Substitutions in a minibinder against a Pseudomonas DAC domain-containing protein

The target was a DAC domain-containing protein from Pseudomonas, or possibly one domain of it.

Target sequence: MTCKISDFPLTLLKLTNANKKKQFTGLGIVFYNDLQSLPITALGSTATPKPELPISRIDTIACTLALLSDLQSPWHDGFHLININSQTLTHISQFLAPPLDHLPDDKSTRPSGARLMTAMLSSMVSGINCIGVLNTSGEIIIYKNGKASKEAALPYE

Starting binder sequence: MRKLSKKLLKKILPQVRDWGYTSEEELEEEFEKFLDVFGDFSDDDFKSEIVLALFYSFLKKKKR

Here is the predicted structure of the unmutated complex.
């Protein structure tokens, strides 16, 4: 089942929040147009991912991402990568080294913390449609072209 | 003053060696400069390799 591309990031993040477990650590997701242009670094776990990738059903993606966001999982860190056009989870636990050209000089205007700062900077990479962050309390922030929009995830029903 | 763990230094050094960074001590000095620019990282951030990827970006910007 496919969502309209513009609705897919928020819909997935809401579904992921609905599936989170008590030990949920938060997560970041890159919704990309062009994998080859992404500024990925060789960091994180070298273990073969336990979930077989790719995954293309939105319900399965949401459940998988919620389960990965646990400190005992070697894939809880970094950003998961979704091809926005095919609506497919293709990579998990990747680490982005974005260009720093747009880092605000005034520290008080920057997002707080490494995950949000990376999301803001990386959302300005031309191969990235947007980046979503879901925190432990269920708050969703979507960065597109360096700009944030916030939405609380809706209650389960 | 926060420092990168030896484990993390060993992960990043091979990736930046071609840019002229050859020792862990050199990377520690650069990390202090990185924190001066970025600031505001929590203890929880230092448990994540996301900070290390931002440091990689900092080193990459400086290599020329």
């Amino acid at each position: 089942m496919t969502c309209k591309i513009s609705d897919f990031p928020l819909t997935l993040l809401k579904l992921t929040n609905a599936n989170k477990k008590k030990q949920f650590t938060g997560l970041g997701i890159v919704f990309y147009n062009d994998l080859q242009s992404l500024p990925i670094t060789a960091l994180g776990s070298t273990a073969t991912p336990k979930p077989e990738l790719p995954i293309s059903r939105i319900d399965t993606i949401a459940c998988t991402l919620a389960l990965l966001s646990d400190l005992q999982s070697p894939w809880h860190d970094g950003f998961h990568l979704i091809n926005i056009n095919s609506q497919t989870l293709t990579h998990i636990s990747q680490f982005l080294a974005p260009p720093l050209d747009h880092l605000p000089d005034d520290k008080s205007t920057r997002p707080s913390g490494a995950r949000l700062m990376t999301a803001m900077l990386s959302s300005m990479v031309s191969g990235i449609n947007c980046i979503g962050v879901l925190n432990t309390s269920g708050e969703i922030i979507i960065y597109k072209n360096g700009k944030a929009s916030k939405e609380a995830a809706l209650p389960y029903e | 003053m926060r420092k990168l763990s030896k484990k993390l230094l060993k992960k990043i050094l091979p990736q930046v060696r071609d840019w002229g960074y050859t020792s862990e001590e050199e990377l520690e000095e650069e990390f202090e400069k990185f924190l001066d620019v970025f600031g505001d990282f929590s203890d929880d951030d230092f448990k994540s390799e996301i900070v290390l990827a931002l440091f990689y970006s900092f080193l990459k910007k400086k290599k020329r």

All structures, and all judgments of whether a substitution strengthened, weakened or maintained binding, were computed rather than measured.

The first variant, E49K+L54N, was computed to be unfavorable relative to the starting binder, which remained the reference. K49 kept its contacts with target D77 and F95, but its hydrogen bond to the target backbone moved from G44 to L43. L54 had packed against target P98, A114 and T118, whereas N54 only hydrogen-bonded to T118. Lost nonpolar packing was a plausible cause, although neither substitution was isolated.

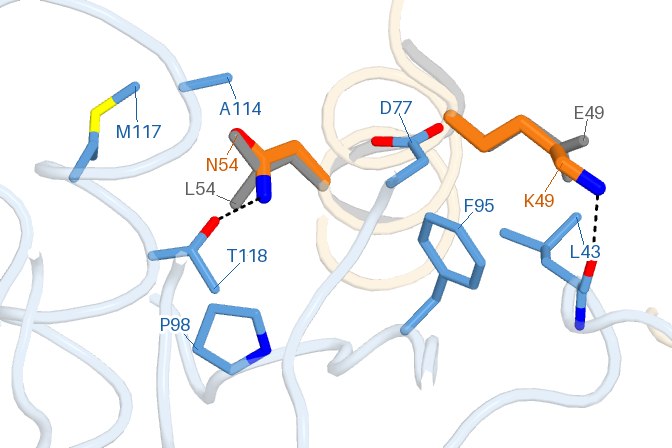
E49K+L54N near target F95, P98 and T118, with old side chains gray, new ones orange and target residues blue. Throughout, dashed lines are the polar contacts of just the one model drawn; the description keeps to bonds found in a majority of the models.

D45S+S48Q left computed binding about the same and was not kept. S45 gave up the contacts with target G113 and A114, and Q48 bonded to target D77 through its main chain. Binder D44 took over the hydrogen bond to the A114 backbone, which may have compensated.

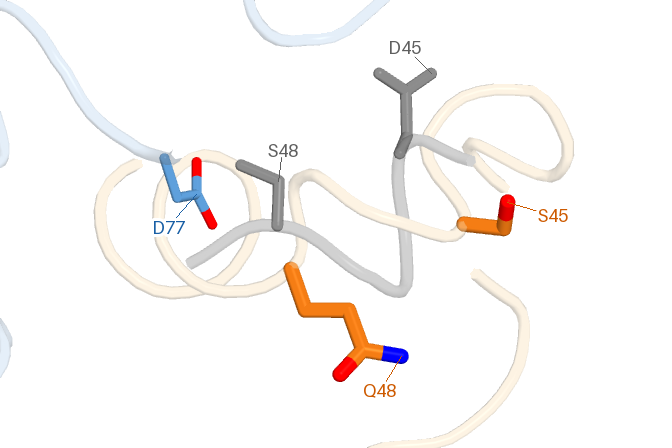
D45S+S48Q beside target D77, with the old binder superposed on the new pose.

I50L+Y56A was computed to be neutral, and the reference stood. L50 still lay against target F79, F95 and R115, though no longer against G78 and A114. A56 only grazed target A97, where tyrosine had covered T41 and A97, suggesting that the ring was dispensable.

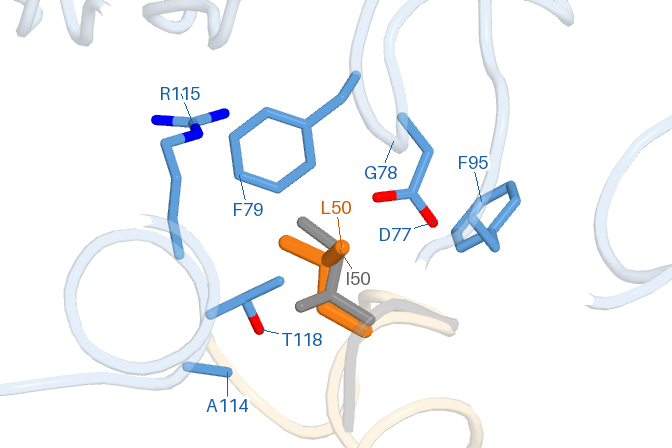
I50L among target F79, F95 and R115.

With L54Y+S57N, computed binding fell sharply. In the reference, L54 rested on target P98, A114 and T118, and S57 hydrogen-bonded to the target backbone at A97 and P98. The larger replacements may have crowded this surface, but the variant could not be placed reliably enough to tell.

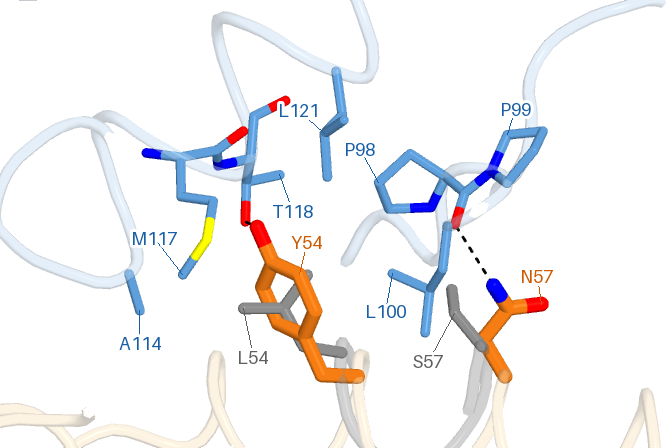
L54Y+S57N near target P98, L100 and T118.

I50F+Y56V made little difference to computed binding and was set aside. F50 kept all of isoleucine's target partners and added T118, while binder L54 lost target P98 and T118. V56 retained target A97. The pocket around binder position 50 thus appeared to accept hydrophobic side chains of different shapes.

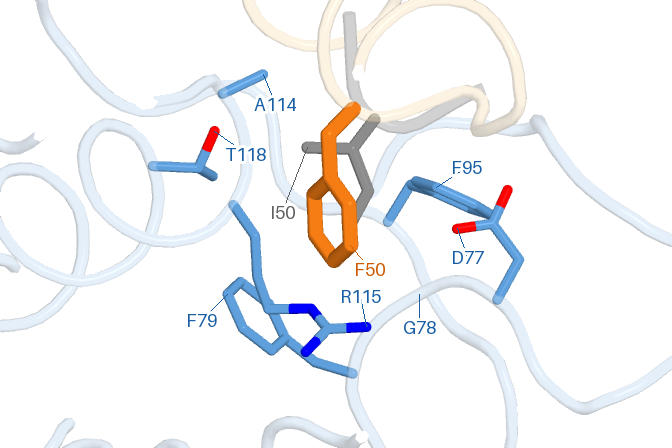
I50F among target F79, F95 and T118.

D45V+L52M was computed to be strongly unfavorable. V45 lost target G113 and A114, and this time no neighbor replaced the hydrogen bond. M52 made only marginal contact with target L43, and binder E49 came close to the likewise negative target D77. Any of these changes could have contributed.

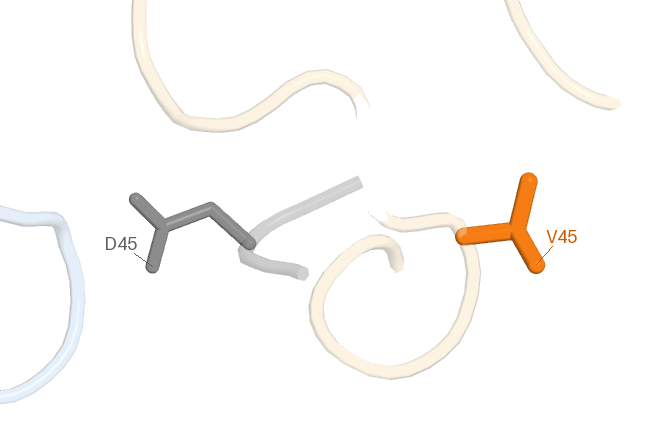
D45V, with the old binder superposed on the new pose and no target residue near enough to draw.

Q15M+Y56I raised computed binding and became the reference. M15 gave up a hydrogen bond to the backbone of target A42 but packed against both A42 and L43, while I56 contacted target L43 and A97. Binder L52 left target L43, and binder K61 reached target L100. Nonpolar cover of L43 from two binder helices may explain the gain, which could not be assigned to either substitution alone.

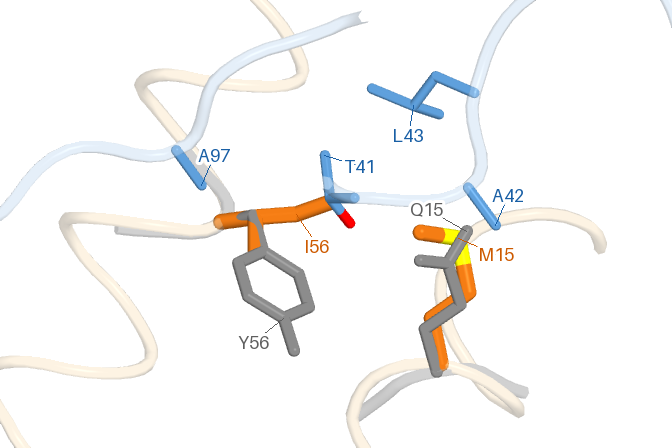
Q15M+Y56I around target T41, A42, L43 and A97.

Computed binding went down with M15N+E49D. N15 exchanged packing against target A42 and L43 for hydrogen bonds to T41 and the A42 backbone. D49 preserved glutamate's hydrogen bonds but placed its charge near target D77. Both reduced nonpolar contact and charge repulsion were plausible costs.

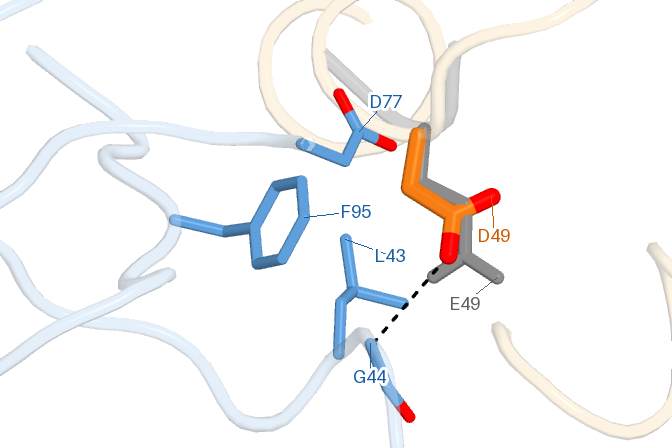
E49D beside target L43, G44, D77 and F95.

E49M+I50A was computed to be unfavorable. M49 lost the hydrogen bond to target G44 while packing against L43 and F95. A50 scarcely reached the target pocket that isoleucine had filled between G78, F79, F95, A114 and R115, probably leaving a cavity.

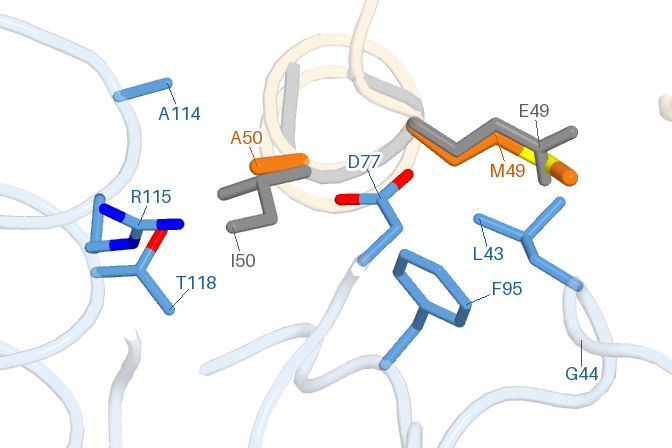
E49M+I50A near target G44, F95 and A114.

D45E+K47R+A53G left computed binding essentially unchanged and was not adopted. E45 preserved the hydrogen bond to the backbone of target A114, and neither lysine nor arginine at binder position 47 engaged the target steadily. G53, like alanine, made only light contact.

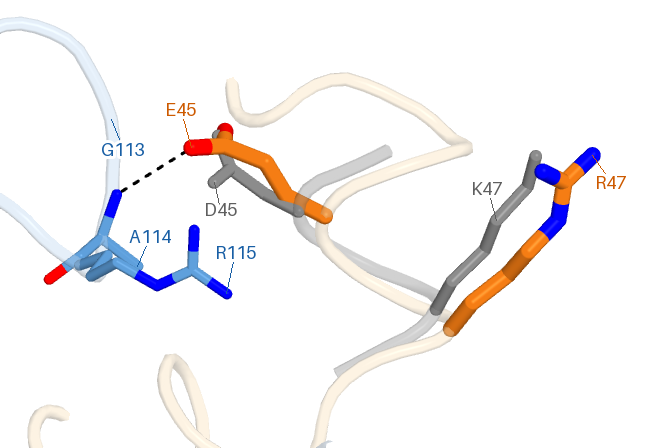
D45E+K47R near target G113, A114 and R115.

V37A+L54F lowered computed binding. Main-chain hydrogen bonds from binder positions 36 to 38 to target K107 and R110 disappeared. F54 lay against target L100, M117 and L121 instead of P98, A114 and T118, suggesting that the ring did not fit where leucine had sat.

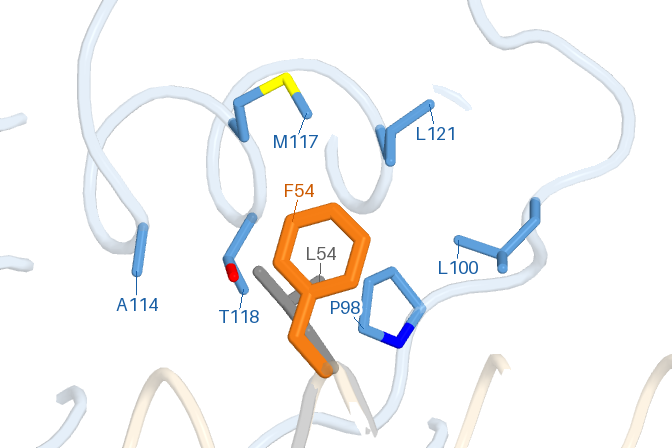
L54F among target P98, L100, M117 and L121.

For F38W+F41D+E49Q, computed binding dropped steeply. W38 shifted from target L100 and L103 toward G113 and A114 and lost its main-chain bond to R110. In the binder loop, D41 abandoned phenylalanine's packing against target A114. Q49 kept glutamate's contacts, so the two phenylalanine replacements were the likelier causes.

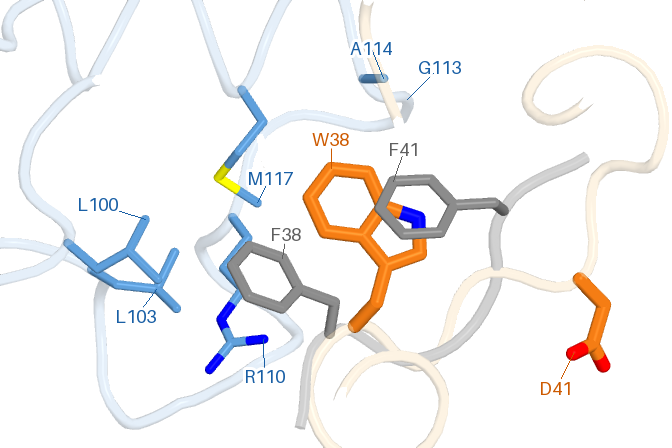
F38W+F41D near target L100, L103, A114 and M117.

K11R+M15L+E49M was computed to be neutral and was not carried forward. R11 hydrogen-bonded to the backbone of target L43, L15 reproduced methionine's packing, and M49 lost the bond to target G44. The tolerance of E49M here pointed to I50A as the main liability in E49M+I50A.

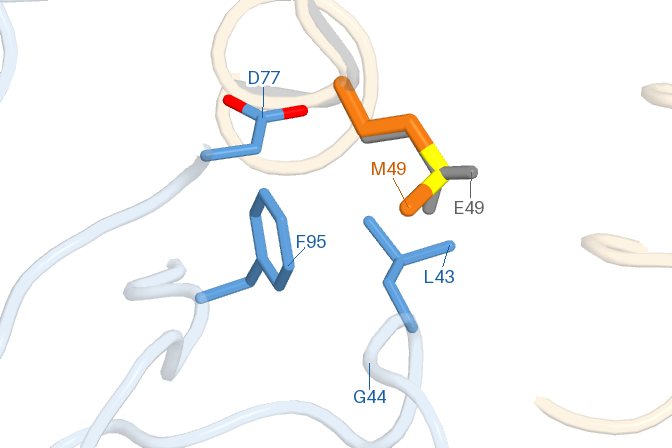
E49M beside target L43, G44, D77 and F95.

L54F+I56L sharply reduced computed binding. F54 again left target A114 and T118 for L100, M117 and L121, and binder F38 again lost its bond to target R110. L56 contacted target T41 and L43 but no longer A97. The recurring pattern implicated phenylalanine at position 54, though it was never tested alone.

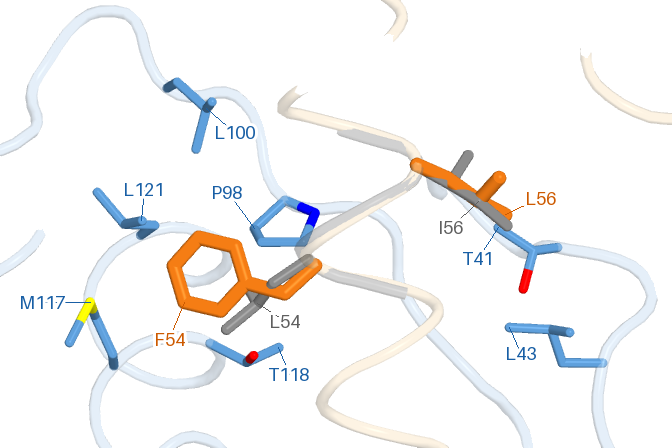
L54F+I56L near target T41, L43, L100 and M117.

K11S+S57N+K61N was computed to be highly unfavorable. The shorter S11 lost target L43, and N61 only brushed target L100. N57 kept the hydrogen bond to the backbone of target P98 but not A97, and binder L54 and I56 both lost packing. Both variants containing S57N thus fared badly, consistent with limited room at this position.

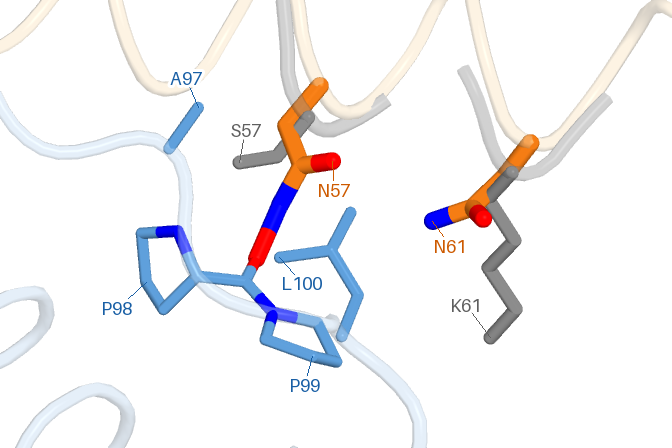
S57N+K61N along target A97, P98, P99 and L100.

With I50L+A53Q+F58L, computed binding went far down. No reliable pose was obtained, so contacts could not explain the result. I50L had been tolerated earlier, and F58 had only skimmed target L100. One possibility was that glutamine was too large for the place where A53 faced target F95, L96 and A97.

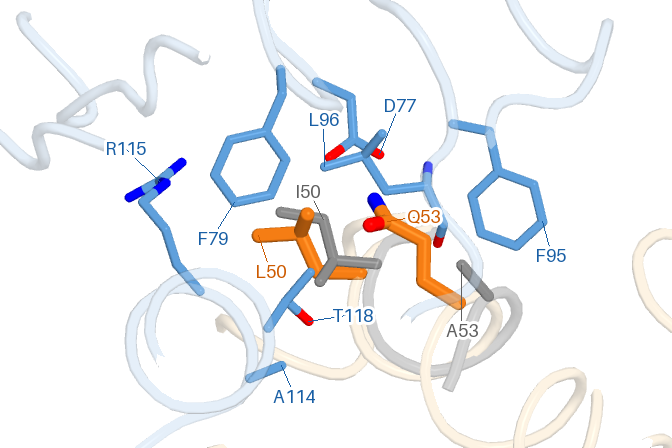
I50L+A53Q near target F79, F95 and L96.

K11R+V37E+A53G was computed to be favorable and became the reference. R11 kept lysine's packing against target L43 and added hydrogen bonds to the A42 and G44 backbone, a bridging role suited to arginine. E37 retained the main-chain bond to target R110. Near G53, binder V51, L52 and L54 gained contacts with target A114, L43 and M117, respectively, perhaps because the helix settled closer. K11R and A53G had each appeared in neutral variants, and no single substitution could be credited.

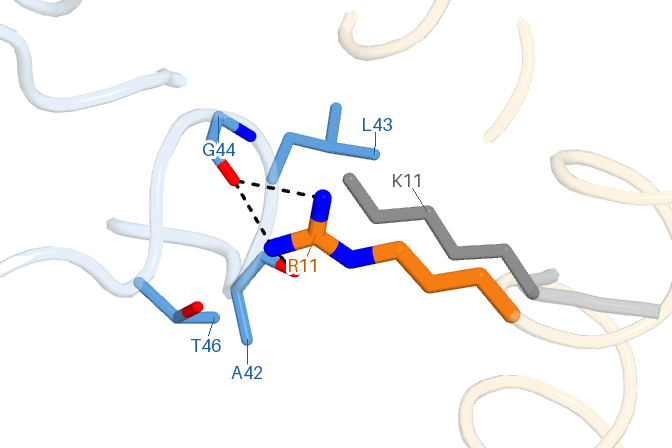
K11R beside target A42, L43, G44 and T46.

M15L+I50S brought a large fall in computed binding. L15 preserved packing against target A42 and L43, but S50 retained only A114 of the target pocket, and binder E49 approached the like charge of target D77. Since M15L had been tolerated before, a small polar residue in a largely nonpolar pocket was the probable cause.

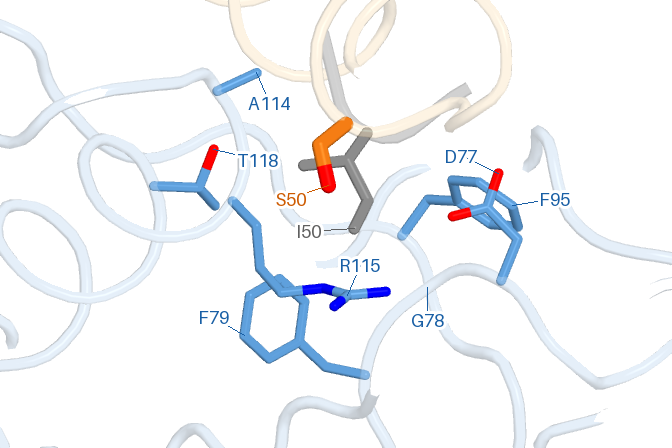
I50S among target F79, F95, A114 and R115.

F41M+S48Y was computed to be unfavorable. M41 made little of phenylalanine's contact with target A114, and Y48 replaced serine's hydrogen bond to target D77 with packing against H76 and D77. Binder R11 and F38 also lost bonds to target A42 and R110, respectively. A new salt bridge between binder E37 and target R110 apparently did not offset these losses.

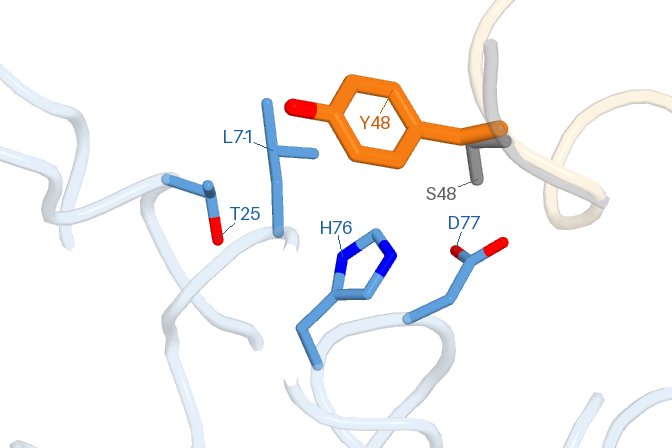
S48Y near target T25, L71, H76 and D77.

The best design overall was therefore K11R+Q15M+V37E+A53G+Y56I, which had higher computed binding than the starting binder and a confidently predicted interface.

Final binder sequence: MRKLSKKLLKRILPMVRDWGYTSEEELEEEFEKFLDEFGDFSDDDFKSEIVLGLFISFLKKKKR

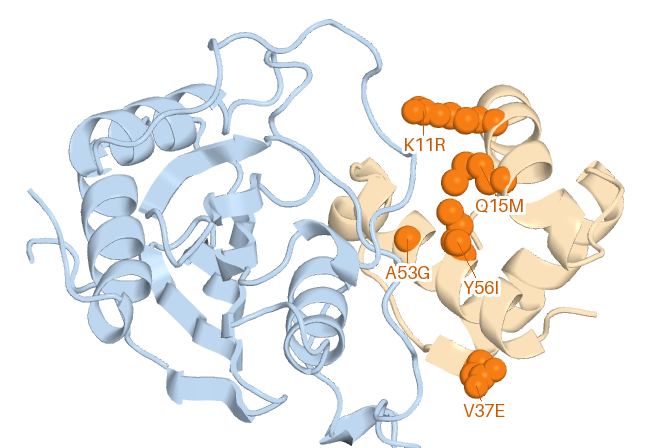
The final complex, with the target pale blue, the binder pale orange and side chains that differ from the start as orange spheres.

Taken together, the predictions favored an interface carried by the binder's fourth helix. They preferred a substantial hydrophobic residue at position 50 (isoleucine, leucine or phenylalanine) against target F79 and F95, leucine at 54 against target P98, A114 and T118, glycine or alanine at 53, and serine at 57 for bonding to the target backbone. Around target L43, they favored arginine at binder position 11, methionine or leucine at 15, and isoleucine at 56. They also supported keeping binder F38, F41 and S48, along with an acidic side chain able to reach the backbone of target A114.

Because substitutions were always tested in combination, the choices to avoid were inferred. Lower computed binding accompanied alanine or serine at binder position 50, aromatic residues or asparagine at 54, glutamine at 53, asparagine at 57, and a negative charge brought close to target D77.